# Minibinder variants against a CapF C-terminal domain protein

The target is the bacterial capsular polysaccharide assembling protein CapF C-terminal domain-containing protein.

Target sequence: MSEKFEIKSDERGNLVEVFKFPGTGQIFYLTTNPGFTRGNHYHNRKIEKFCVIEGSALIRLRNRKTNEIKEYSVSGDRPEIVEMTLNWTHNIKNVGENEMKLLVWINEVFNPEDPDTFAEEV

Starting binder: GKSELRTIKFLLEAMEDYLPELLKDAEYLKKRKEFLKFLEEVAKGPGVTEEDKKEIRKRFNELMKIFKKKAKSKKAIKYYEDNFENIMANL

Modelled complex:
């Protein structure tokens, strides 16, 4: 059996919904072109984990109540998980010269009746 | 300020991630391009005027009209409209 996925593309790169696990969450695969940023949003319910598997990126988070900044320089050469929790607006920027590849886990499957994604700059 | 103007672009990106069909609509893409150019010009100026705010609302509403034709969720529409109003309140 095989299952085909739609690739969602724009100037930033590609997004593919890879796995959906009702009750557990969802995994996305994203690519991001050099110099581009994804995110600049926060969630009231969703928690995300980012893992860069290729390329180099800067992940920035800002606590919406205190304005505390956290930054993580991450690379596919040394994969690590960075968690995006409630009350932190967050983004990820490709700071390398090549396409950056990112896996994102979100603790729930996308709900079109309640997207829980609010734009706010880090 | 300039941060809020940039956040409007991030809001459009969130709407497009939610409803990718927008990126296949020629009218949406044209108005999107024009709106972003307008926001960039406002950001280069000395400050955001009340006339600028009226124009920003007008252009966002034109994009939202197309979004509403394609979107199936009234709750999702409200989420993006509320996000826009929150951005404008701080502008």

All structures and binding outcomes here come from computational predictions, and none is measured.

## Helices 1 and 5 along the target's C-terminal tail

Design 1 makes two mutations in the binder's helix 1, S to R at position 3 and F to P at position 10. Computed binding is far tighter than for the starting binder. S3 hydrogen-bonds to target E121, whereas the longer R3 lies against both E121 and target R62, despite sharing the latter's charge. P10 keeps the phenylalanine's contact with target N40 but not with E121. Elsewhere, binder T7 gains a hydrogen bond to the E121 backbone, and binder K24 loses its salt bridge to target E6. The two effects cannot be separated here, and both mutations enter the running best.

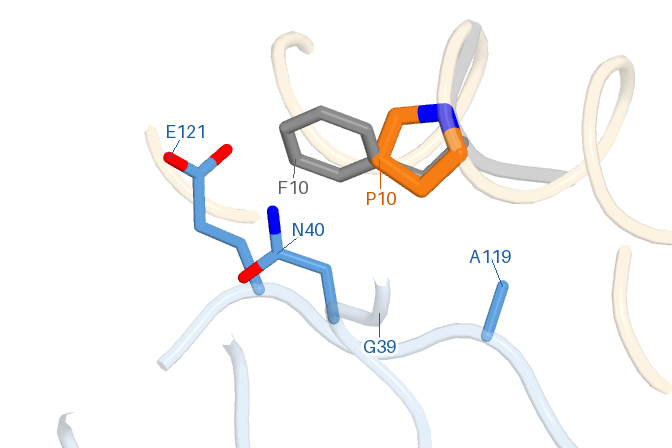
F to P at position 10, with the old side chain gray, the new one orange, and target G39, N40, A119 and E121 blue. In every panel, a dashed line is a polar contact in that particular model; the text follows the consensus of the predictions, so the two can differ.

Design 2 combines R to E at position 6 with Y to F at position 80. The predicted effect is much weaker binding, and neither is kept. Binder R6 forms a salt bridge with target E121, while Y80, in helix 5, only grazes target P115. The variant cannot be placed reliably on the target, so repulsion between the new glutamate and E121 is just one plausible cause.

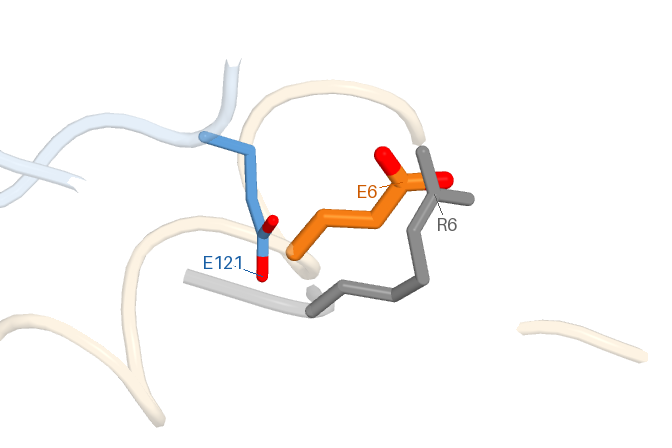
R to E at position 6, beside target E121.

Design 3 changes N to Q at position 83, in helix 5. In a word, the prediction is better. Both amides touch target F118 and hydrogen-bond to the backbone of target A119, but glutamine also bonds to the backbone of target T117, probably thanks to its extra methylene. Q83 joins the running best.

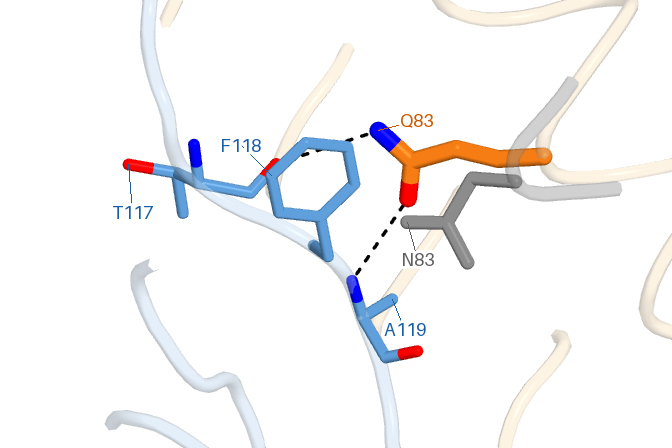
N to Q at position 83, with target T117, F118 and A119.

Design 4, T to W at position 7, is computed to bind far more weakly and is set aside. Binder T7 sits against target A119 and E120 and hydrogen-bonds to the E121 backbone. No trustworthy complex emerges with tryptophan, whose ring may be too bulky for so close an approach.

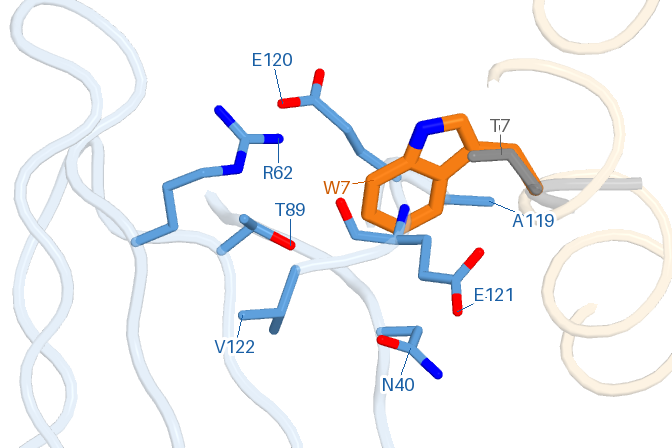
T to W at position 7, laid onto the earlier design's pose, with target residues including N40, R62 and A119 to V122.

Design 5 changes R to K at position 6. Binding is expected to be neither stronger nor weaker, and R6 stays. Lysine still rests against target E121 but makes no salt bridge, which suggests that the bridge contributes little.

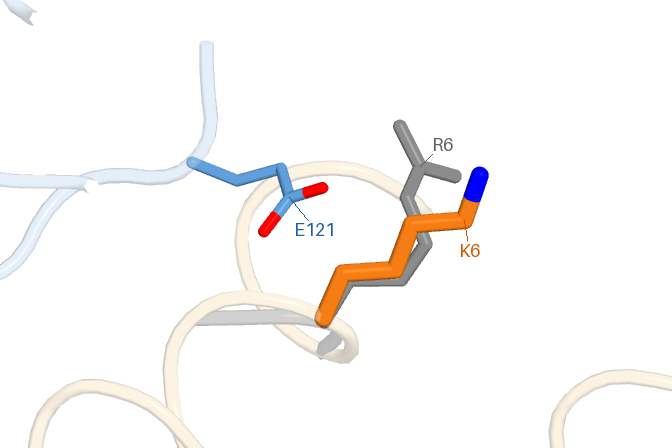
R to K at position 6, beside target E121.

## Helices 1 and 2 across the target's surface

Design 6 pairs Y to H at position 18 with Y to R at position 80. The predicted verdict is far worse, so both are dropped. In helix 1, H18 retains the tyrosine's contacts with target F110 and P112 but loses its hydrogen bond to the P112 backbone. Binder R80 brushes target P115, as Y80 does, and also T117. Binder L11 loses its contact with target A119, and Q83 its hydrogen bond there. Either mutation could be responsible.

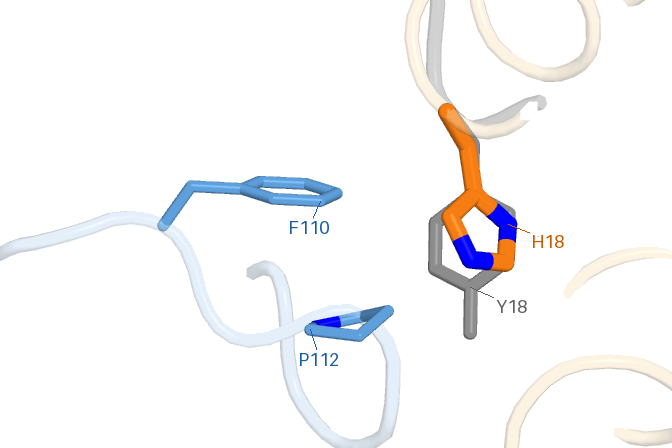
Y to H at position 18, with target F110 and P112.

Design 7 changes P to N at position 10 and Y to W at position 18. Computed binding is far weaker, and the running best stands. The local contacts do not explain this: N10 still meets target N40, and W18 keeps target F110, P112 and the backbone hydrogen bond. The start of helix 1 may shift, since binder T7 loses target E120 and its bond to E121, while binder R3 leaves target R62 and gains a salt bridge with E121.

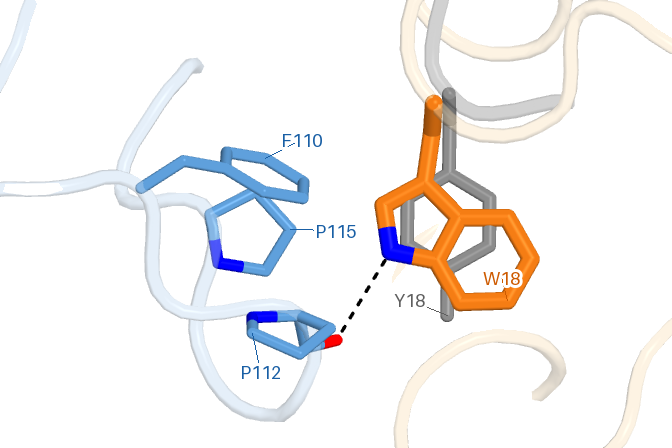
Y to W at position 18, with target F110, P112 and P115.

Design 8, R to A at position 6, is predicted to leave binding about the same and is not adopted. Alanine still touches target E121, although the salt bridge goes, as does a hydrogen bond from binder R3 to the E121 backbone. A positive charge at position 6 thus appears dispensable.

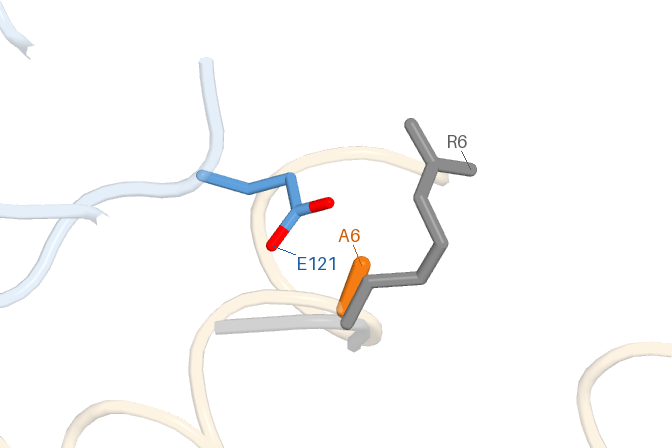
R to A at position 6, beside target E121.

Design 9 alters helix 2, with P to K at position 20 and L to P at position 23. In a word, the prediction is neutral, and neither is carried forward. Binder P20 rests on target K8, and L23 skims target S9 and D10; neither replacement holds a consistent contact. Binder K9 also loses its salt bridge to target E11, while binder E13 no longer sits near that like charge. This edge seems to contribute little overall.

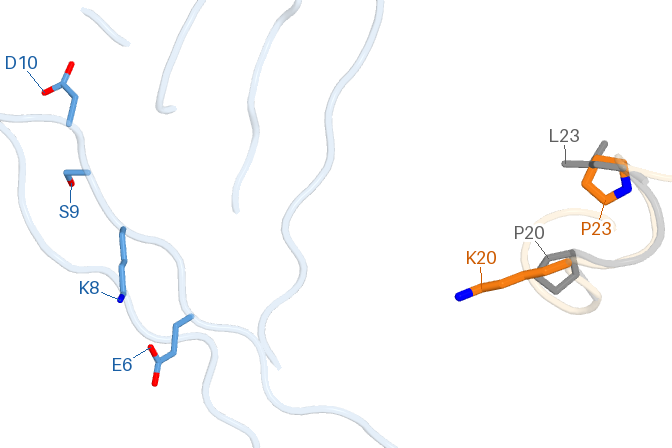
P to K at position 20 and L to P at position 23, with target E6, K8, S9 and D10.

Design 10 changes L to Y at position 11, in helix 1. It is computed to bind far more weakly, so L11 stays. Leucine fits against target A119, which tyrosine hardly contacts. Binder Y18 loses its hydrogen bond to target P112, although binder K75 gains contact with target E113. The larger ring may disturb how the helix sits.

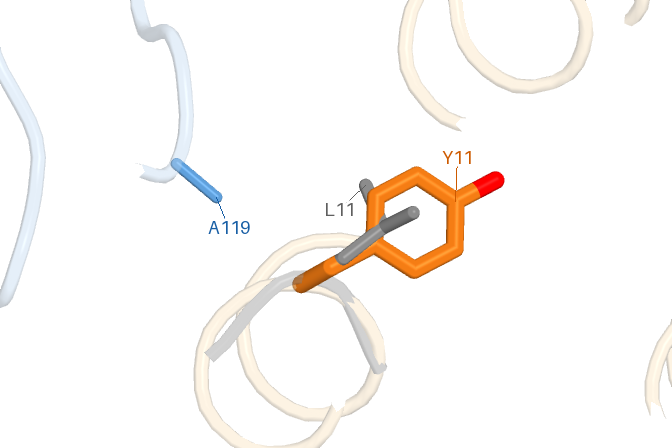
L to Y at position 11, beside target A119.

## Around target R62 and residues D114 to E121

Design 11 reverts R to S at position 3. The predicted effect is weaker binding, and R3 is retained. Serine gives up target R62 and the hydrogen bond to the E121 backbone, leaving only a glancing touch on E121. Binder T7 also loses target E120 and its own bond to E121. New contacts from binder Y18 to target P115 and binder K24 to target E6 apparently do not compensate. This single mutation shows that arginine itself helps the prediction in this background.

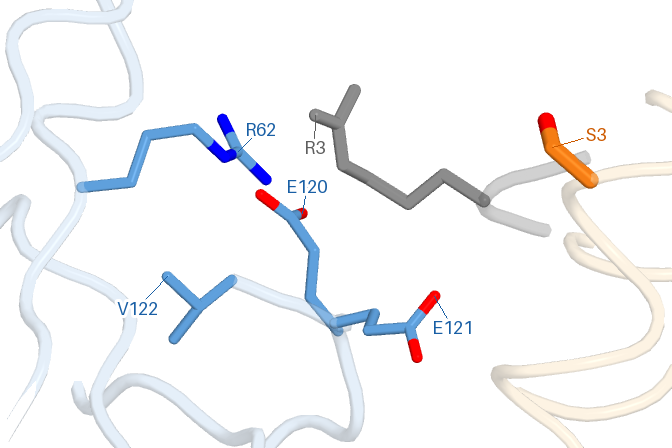
R to S at position 3, with target R62, E120, E121 and V122.

Design 12 changes Y to Q at position 79, in helix 5. The predicted verdict is better. Glutamine keeps the contacts with target P115 and F118, and trades hydrogen bonds to the backbone of target D116 and T117 for one to D114. Binder Y18 and Y80 now settle against P115, and binder K24 regains its salt bridge with target E6. The slimmer side chain may let its neighbors approach more closely. Q79 joins the running best.

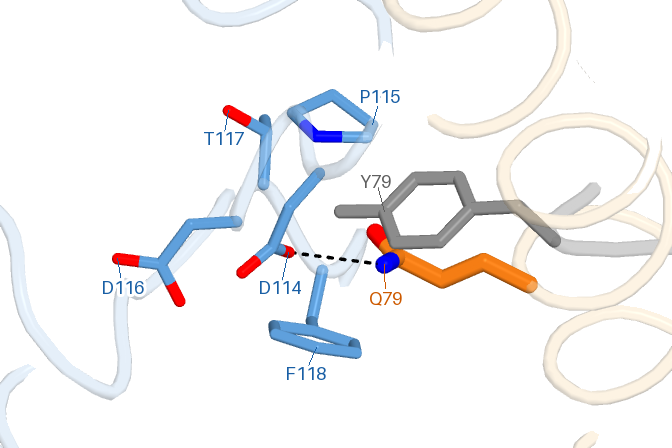
Y to Q at position 79, with target D114 to F118.

Design 13 combines T to L at position 7 with E to A at position 13. Computed binding is far weaker, and both are discarded. Leucine, which has no hydroxyl, keeps target E120 but loses A119 and the hydrogen bond to E121. Alanine gives up a salt bridge with target R12 and scarcely reaches it. Binder R3 also stops lying against target R62 and E121. The loss cannot be assigned to either mutation alone.

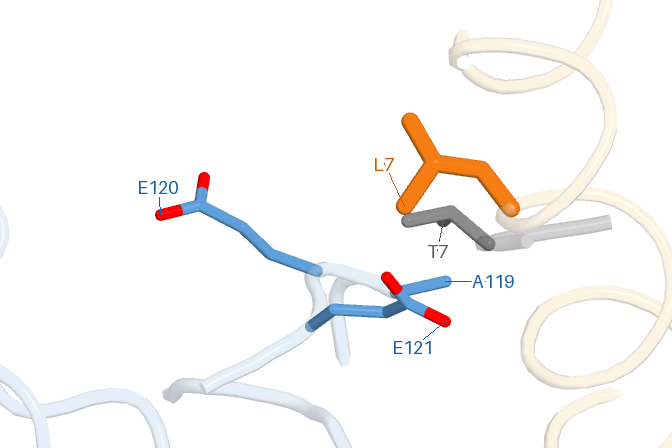
T to L at position 7, with target A119, E120 and E121.

Design 14 changes T to R at position 7. Binding is expected to get much weaker, so T7 remains. Of threonine's contacts, only a faint one with target A119 survives, and binder R3 again loses its packing with target R62 and E121. Binder Q79 gains a hydrogen bond to the target's D116 backbone. Position 7 seems to need a compact side chain, since even a flexible hydrogen-bond donor does not substitute.

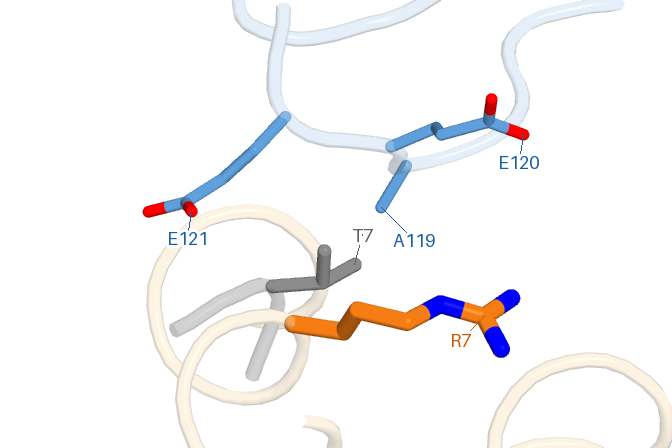
T to R at position 7, with target A119, E120 and E121.

Design 15 changes Q to F at position 83. In short, the prediction is far worse, and Q83 stays. The modelled complex is too uncertain to read contacts from, but a phenyl ring cannot make glutamine's hydrogen bonds to the backbone of target T117 and A119, which may account for the result.

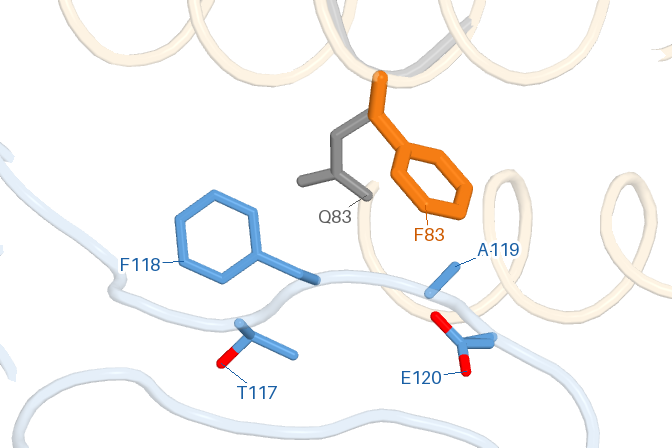
Q to F at position 83, laid onto the earlier design's pose, with target T117 to E120.

## The flanks at target R12 and E113

Design 16, D to L at position 17 in helix 1, is computed to bind more weakly and is not kept. Aspartate forms a salt bridge with target R12 while lying near the like-charged target D10. Leucine merely grazes target L15. The bridge appears to outweigh the nearby repulsion.

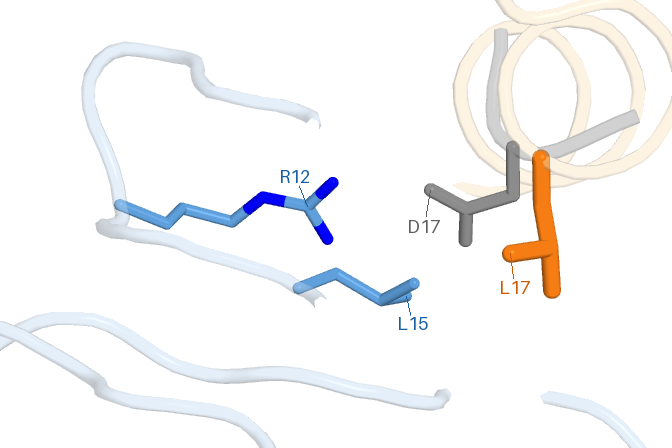
D to L at position 17, with target R12 and L15.

Design 17 changes S to Y at position 73, in a binder loop. Predicted binding is neither stronger nor weaker, and S73 stays. Tyrosine keeps contact with target E113, loses serine's hydrogen bond to it and adds contact with target P112, possibly an even trade.

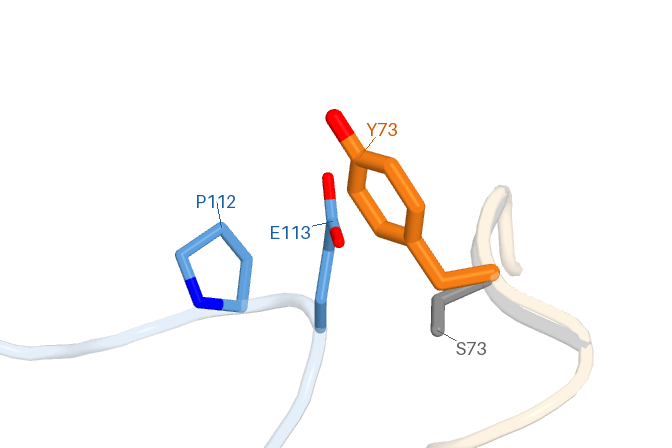
S to Y at position 73, with target P112 and E113.

## The whole interface

The overall best is design 12, which differs from the start by R3, P10, Q79 and Q83. Its interface is modelled with confidence, and it is predicted to bind far better than the starting binder.

Final binder: GKRELRTIKPLLEAMEDYLPELLKDAEYLKKRKEFLKFLEEVAKGPGVTEEDKKEIRKRFNELMKIFKKKAKSKKAIKQYEDQFENIMANL

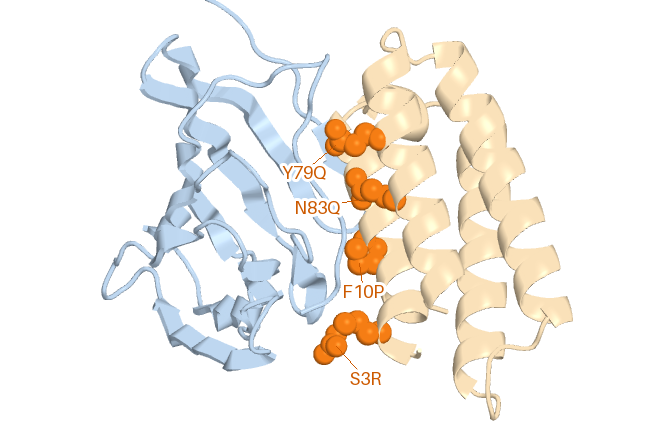
The final complex, with the target pale blue, the binder pale orange and the side chains that differ from the start as orange spheres.

The predictions favor a binder that follows the target's loop from F110 to E121 closely and hydrogen-bonds to its backbone. In helix 1, that means a long arginine at position 3, a small polar threonine at 7, an aliphatic leucine at 11 and probably tyrosine at 18, though that position is only changed alongside others. An acidic residue at 17 is favored opposite target R12. In helix 5, glutamine is preferred at both 79 and 83, where its amide reaches target D114 and the backbone of T117 and A119, respectively.

Binder positions 20, 23 and 73 tolerate the mutations tried, and position 6 accepts lysine or alanine. The predictions argue against bulk at 7, aromatic rings at 11 and 83, a hydrophobic replacement at 17 and, less certainly, a negative charge at 6 facing target E121.